# Shaping a minibinder against a STAS/SEC14 domain-containing protein

The target is a STAS/SEC14 domain-containing protein from Spirosomataceae.

Target sequence: MNSSLSALFHEAERLDNRSLDALIANILSLRIQRETPDNQKKEAFLLKKINKSLSIDQIERFKVLNQKRLDETISAEEYAELLILLDKIEKLNVSRLKYLTSLARLRQVTVRELMKQLGISGSLNG

Starting binder sequence: PPLTPSQEIEERREKAMPKHLGIFLRILLYGDPDNPGEEVPELSPEEVKDSVEAAAEALRYWNKPV

This is the structural model for those sequences.
């Protein structure tokens, strides 16, 4: 218990029961106030980060370059560009995992349960 | 002989899943190093295993469009 918290606890010990009950109620209200509007902003931020994707142009460029790699027609310059895009995709996915973990903590659920809530699942893609 | 561009990408893809899961596991157990004030809950071994399996599913889901 740090010195500021210890001092608060000692002052609380001096309260009669009515005053202590009032303090508890006020602390709970403060805790609820901190969570409600701030949590909404945190949730929106985390959801935005989890759902972030490359631009449509970047995705199309990646598909073109990857097909050229498979067709063995990719130039040295195109291959360098493909590696840059692949690096961006990999960094995005690691970032998504980080924010997924943070949102799971905020909602007090497991990562697996959060994936169900967000629709991130191994559904068949037929 | 040196790898071709296609062989390099395939090797990179084969290594990506274990690499990303390792980064995830570190964040899961010890927190994000870029956010050192974040409290990290204690997880049971079963919860850790389930979280890693879930992360692998998420990575496969996100990699499907590309």
């Amino acid at each position: 218990m740090n010195s500021s918290l210890s001092a608060l606890f000692h002052e609380a010990e001096r309260l009669d029961n009515r005053s202590l009950d009032a303090l508890i109620a006020n602390i709970l209200s403060l805790r609820i106030q901190r969570e409600t509007p701030d949590n909404q902003k945190k949730e929106a931020f985390l959801l935005k980060k989890i759902n972030k994707s490359l631009s449509i142009d970047q995705i199309e460029r990646f598909k073109v370059l990857n097909q050229k790699r498979l067709d063995e027609t990719i130039s040295a310059e195109e291959y360098a560009e493909l590696l840059i895009l692949l690096d961006k995709i990999e960094k995005l996915n690691v970032s998504r995992l980080k924010y997924l973990t943070s949102l799971a903590r905020l909602r007090q659920v497991t990562v697996r349960e959060l994936m169900k809530q967000l629709g991130i699942s191994g559904s068949l893609n037929g | 002989p040196p790898l071709t561009p296609s062989q390099e990408i395939e090797e990179r893809r084969e290594k990506a899943m274990p690499k990303h899961l390792g980064i995830f596991l570190r964040i899961l157990l010890y927190g994000d190093p870029d956010n050192p004030g974040e409290e990290v809950p204690e997880l049971s071994p079963e919860e850790v295993k389930d979280s890693v399996e879930a992360a692998a599913e998420a990575l496969r889901y996100w990699n499907k469009p590309v």

Every structure and binding effect described here is predicted by computation, and none has been measured in a laboratory.

## The binder's tail and helical faces

Problem: What does V66→A do at the binder's C-terminus?

Solution: The substitution is predicted to be tolerated. Valine has no steady partner here, and alanine only grazes target K63, so there seems little to lose. Binder S6 drops its hydrogen bond to the backbone of target R69 without evident cost. The starting sequence remains the working design.

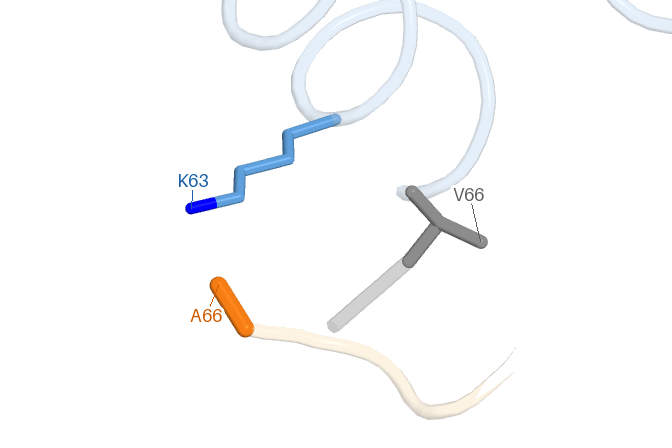
V66→A near target K63, with the old binder laid onto the new pose, the old side chain gray, the new one orange and target residues blue. Each close-up shows one of several predicted models, with close polar atoms joined by dashes; some don't hold up in repeat predictions, and the text doesn't count them.

Problem: How does the binder fare with S6→I/A55→R, one substitution in each helix?

Solution: Predicted affinity falls sharply. Isoleucine rests against target R69 and E72 but lacks serine's hydroxyl for bonding to the R69 backbone. Arginine presses on target L97, which alanine hardly reached. The binder shifts, and despite new contacts elsewhere, its R12 loses target L86 and E90. Either larger side chain could be responsible.

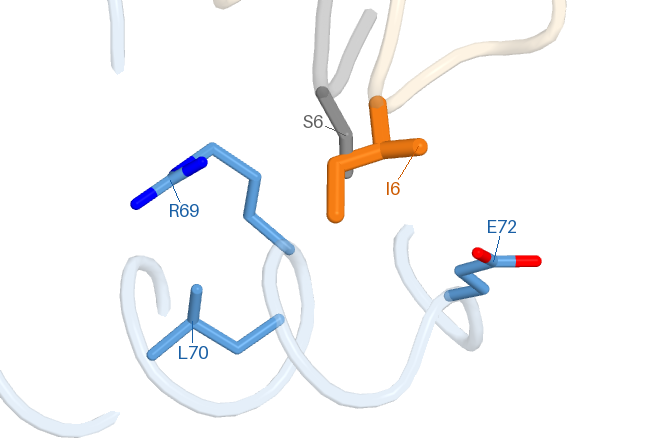
S6→I with target R69, L70 and E72.

Problem: What follows from A58→K/W62→S in the binder's second helix?

Solution: This pair is predicted to destabilize the complex severely. Tryptophan lies against target N93, R96, L97 and I120, whereas serine only brushes N93. Lysine keeps alanine's contact with target M115 and adds L97, and the binder repositions. Removing a broad aromatic ring and bringing a charge to a hydrophobic patch are both plausible costs.

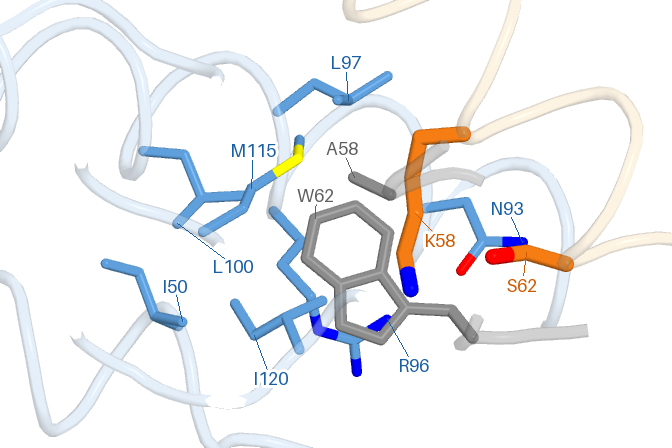
A58→K/W62→S with target residues including N93, R96, L97, M115 and I120.

Problem: What happens when A54→R is made alone in the same helix?

Solution: The substitution is predicted to be highly damaging. Alanine nestles against target V111 and R112, while arginine keeps only V111, and binder Y61 separates from target I120. A long cationic side chain probably fits poorly in this close space beside a target arginine.

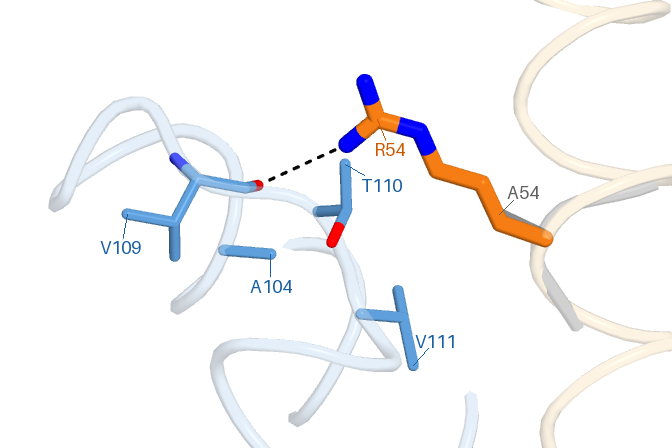
A54→R with target A104, V109, T110 and V111, the old binder laid onto the new pose.

## Along the target helix from E90 to R105

Problem: How does H20→Q in the binder's first helix affect the complex?

Solution: Predicted affinity rises. Histidine leans on target E90 and V94. Glutamine preserves the V94 contact and hydrogen-bonds to the E90 backbone, suggesting that a flexible amide suits this spot better than a ring. Binder V66 also meets target K63, while binder S6 gives up its bond to target R69. This mutant becomes the working design.

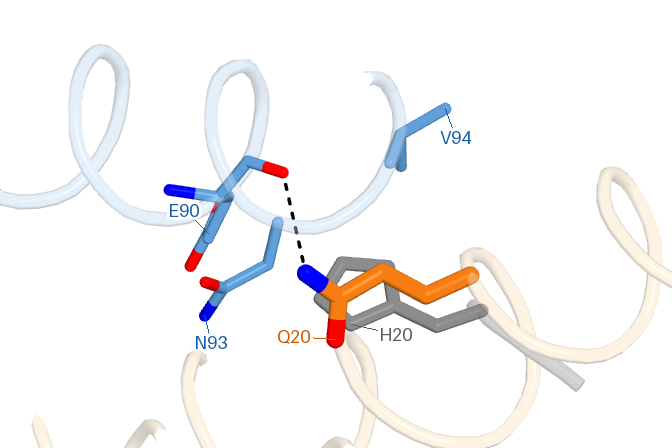
H20→Q with target E90, N93 and V94.

Problem: What is the effect of F24→S/L28→Q further along that binder helix?

Solution: A large drop in affinity is predicted. Serine still touches target L97, as phenylalanine does, and position 28 keeps its backbone hydrogen bond to target R105. The contacts therefore explain little. Replacing hydrophobic side chains with polar ones may reduce burial or loosen the binder's own core.

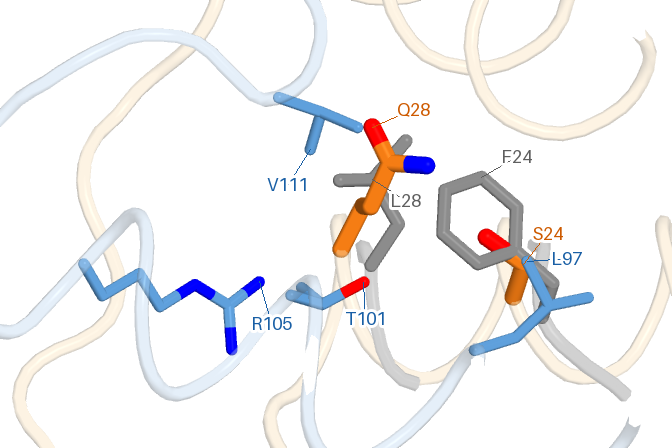
F24→S/L28→Q with target L97, T101, R105 and V111.

## Around target R69 and V111

Problem: What comes of the binder substitutions E10→K/S51→E, which both alter charge?

Solution: Together they are predicted to be advantageous. Serine 51 has no lasting partner, but glutamate settles against target T110 and V111 and hydrogen-bonds to the backbone of V111 and R112. These residues begin a helix, where exposed backbone NH groups typically welcome a carboxylate.

Lysine 10 surrenders glutamate's salt bridge and scarcely reaches target R69. Meanwhile, binder R13 no longer crowds that like charge and lies against target F62 and L86, and binder S6 bonds to R69 again. Binder W62 loses target I120, and binder V66 loses target K63. Neither substitution can be credited separately, and both enter the working design.

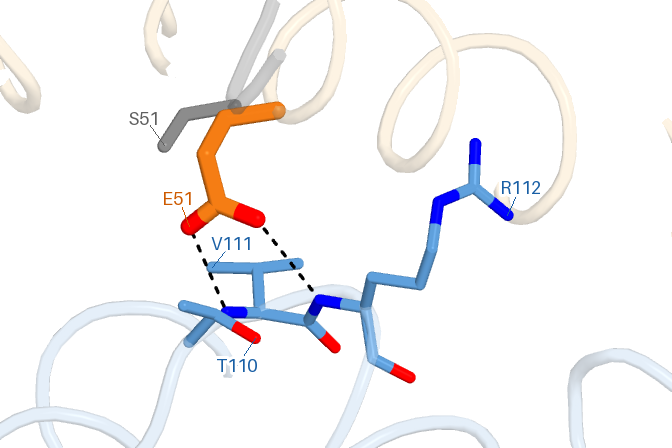
S51→E with target T110, V111 and R112.

Problem: How does the binder respond to E51→W/L59→D in its second helix?

Solution: The pair is predicted to be severely damaging, and no reliable binding arrangement emerges, so the new contacts are unknown. Tryptophan removes the carboxylate that bonds to the backbone of target V111 and R112. Aspartate puts a charge where leucine meets target N93 and L97. Either change could upset the fit.

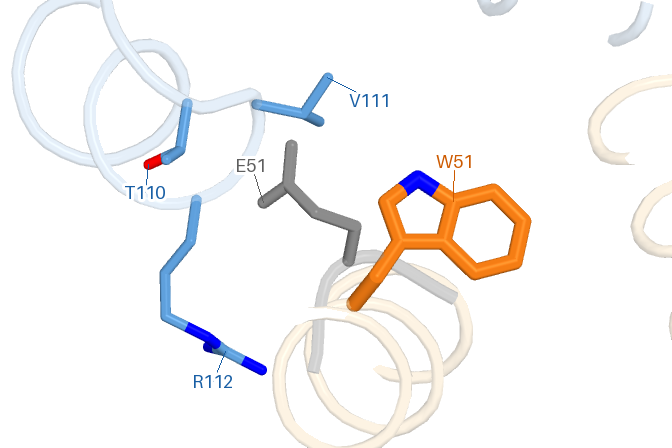
E51→W with target T110, V111 and R112, the mutant laid onto the earlier design's pose.

Problem: What does R13→N do in the binder's first helix?

Solution: It is predicted to destabilize the complex. Arginine stretches across target F62 and L86, whereas the shorter asparagine finds no stable partner. Binder P5 and S6 also lose backbone hydrogen bonds to the target, and binder I9 leaves target L82. Arginine's reach and hydrocarbon stem probably help seat this helix.

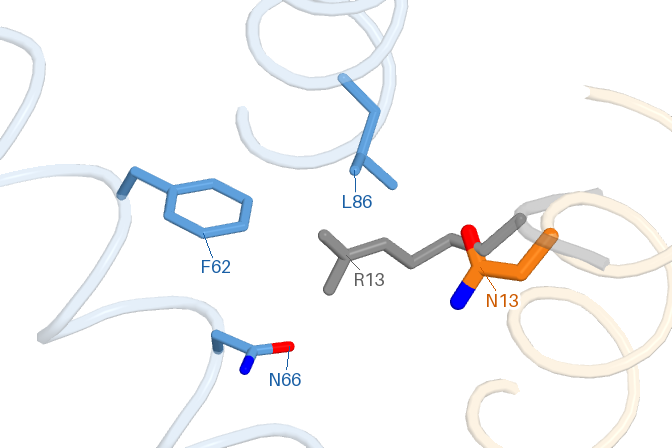
R13→N with target F62, N66 and L86.

Problem: How does I9→L/A54→M, which keeps both binder positions nonpolar, turn out?

Solution: Predicted affinity falls steeply. Isoleucine fits among target R69, Y79, L82, L83 and L86, but leucine retains only R69 and L86. Methionine trades alanine's contact with target R112 for V111, and binder F24 loses V111. Branching may matter at position 9, and the A54→R result suggests limited room at 54, but this mutant cannot separate the two.

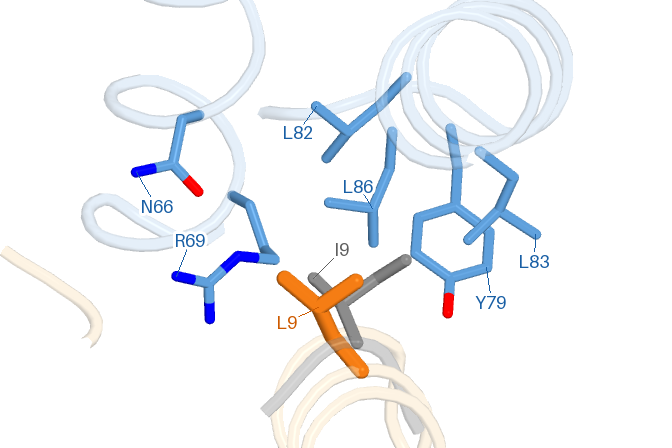
I9→L with target residues including R69, Y79, L82, L83 and L86.

## The ends of the binder's helices

Problem: What happens with Y61→S, late in the binder's second helix?

Solution: Predicted affinity is essentially unchanged. Tyrosine rests on target I120, while serine hydrogen-bonds to the backbone of target S121. The new bond may offset the lost ring, or this target loop may contribute little. The working design keeps tyrosine.

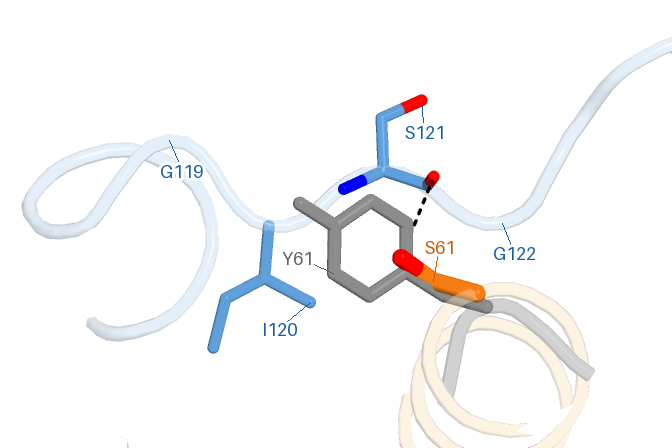
Y61→S with target G119, I120, S121 and G122.

Problem: What is the result of P5→L at the start of the binder's first helix?

Solution: The substitution is predicted to be damaging. Both residues touch target Y79, but only proline also makes a backbone hydrogen bond to it. Binder S6 loses its backbone bond to target R69, and binder I9 and R13 lose target L83 and F62, respectively. Proline's rigidity may position the whole segment.

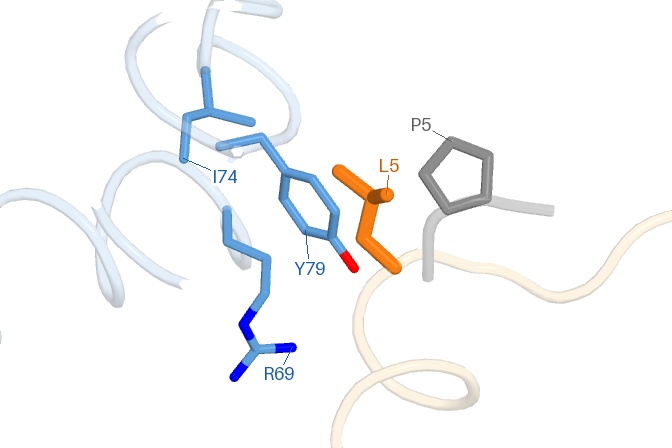
P5→L with target R69, I74 and Y79, the old binder laid onto the new pose.

Problem: How does the binder fare with S6→Q, one position along?

Solution: The complex is predicted to be strongly destabilized. Serine hydrogen-bonds to target R69, including through the backbone, while glutamine merely skims target R69, L70 and E72. Binder I9 loses target L82, and binder R13 loses target F62 and L86. The longer side chain probably keeps the helix from sitting close.

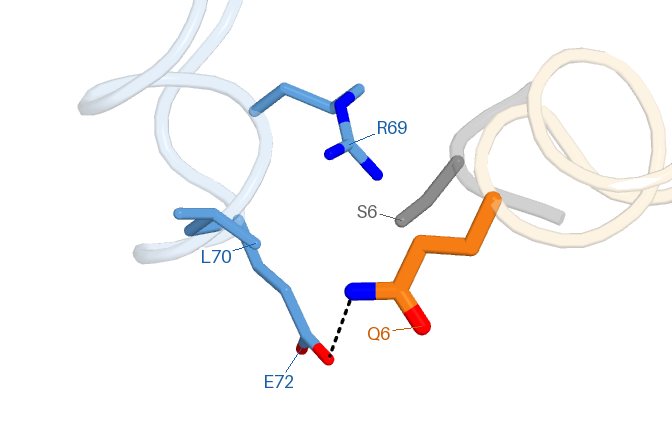
S6→Q with target R69, L70 and E72.

Problem: What does R12→L bring to the same binder helix?

Solution: Predicted affinity falls a long way. Arginine lies along target L86 and forms salt bridges with target D87 and E90. Leucine cannot pair with those acids and hardly reaches L86, and the backbone bonds of binder P5 and S6 disappear too. The site appears to need both length and positive charge.

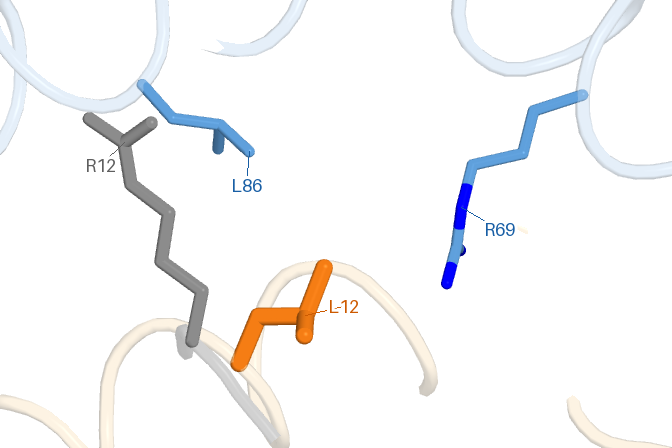
R12→L with target R69 and L86, the old binder laid onto the new pose.

Problem: What about K64→S, near the end of the binder's second helix?

Solution: It is predicted to be tolerated. Lysine makes only glancing contact with target S123, and serine makes no steady contact, consistent with a peripheral position. Binder W62 loses target N93 without a clear penalty. The working design stays as it is.

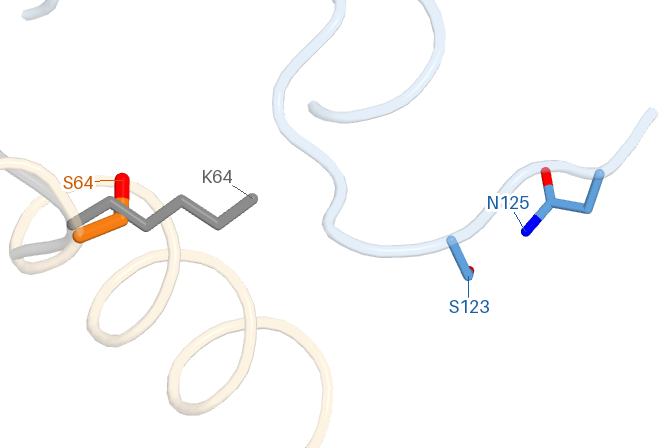
K64→S with target S123 and N125.

## The binder's loop and first helix

Problem: How does A16→S/E38→M, in the binder's first helix and loop, affect the complex?

Solution: The pair is predicted to be damaging. Alanine sits against target E90, which serine only grazes. Methionine maintains glutamate's contact with target R105 but cannot form its salt bridge. Binder P5 and S6 also lose their backbone bonds. The missing charge pair is a plausible cause, though position 16 may share the blame.

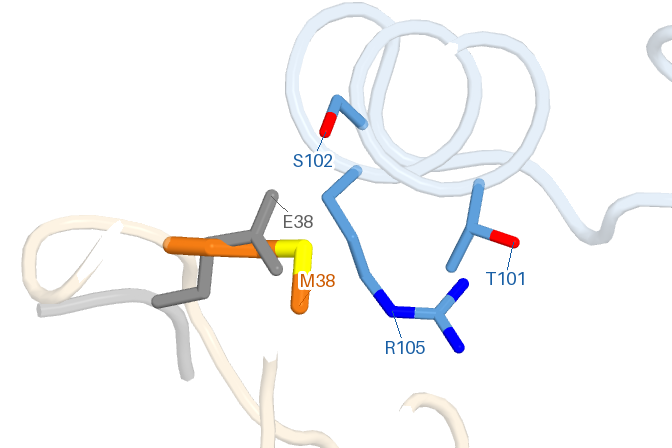
E38→M with target T101, S102 and R105.

Problem: What follows from S6→T in the binder's first helix?

Solution: Predicted affinity falls, though less than with glutamine. Threonine still hydrogen-bonds to the backbone of target R69 but does not reproduce all of serine's bonding. Binder P5 loses its bond to target Y79, and binder I9 and R13 lose target L83 and F62, respectively. Even an extra methyl group seems to disturb the fit, in keeping with the glutamine and isoleucine mutants.

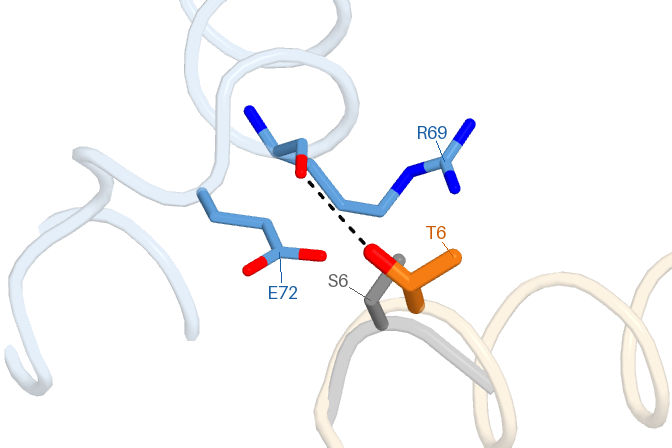
S6→T with target R69 and E72.

## What this target wants from a binder

The best design overall carries E10→K/H20→Q/S51→E. Its predicted affinity is far higher than that of the starting binder, and its interface is modelled with confidence.

Final binder sequence: PPLTPSQEIKERREKAMPKQLGIFLRILLYGDPDNPGEEVPELSPEEVKDEVEAAAEALRYWNKPV

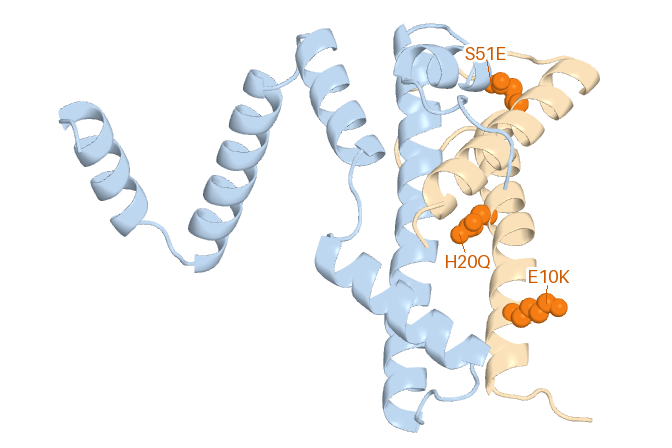
The whole final complex, with the target pale blue, the binder pale orange and the side chains that differ from the start as orange spheres.

In the binder's first helix, the predictions favor rigid proline at 5 against target Y79 and a small hydroxyl side chain at 6 beside target R69. They favor arginine at 12 for target D87 and E90, arginine at 13 across target F62 and L86, and glutamine at 20 for the target's E90 backbone. In the second helix, they favor a small residue at 54 and a carboxylate at 51 facing the backbone of target V111 and R112, although E51 is introduced only alongside K10.

Paired substitutions give less certain support for keeping binder I9 in the target's hydrophobic patch around L82 and L86, and binder F24, L59 and W62 around target L97. The same caution applies to binder E38 opposite target R105. Binder positions 61, 64 and 66 tolerate the smaller residues tried.

The predictions argue against added bulk at binder positions 6 and 54, shorter replacements for the arginines at 12 and 13, and polar groups in place of the hydrophobic side chains around target L97. They favor snug packing, with charges and hydrogen-bonding groups placed where the target offers a partner.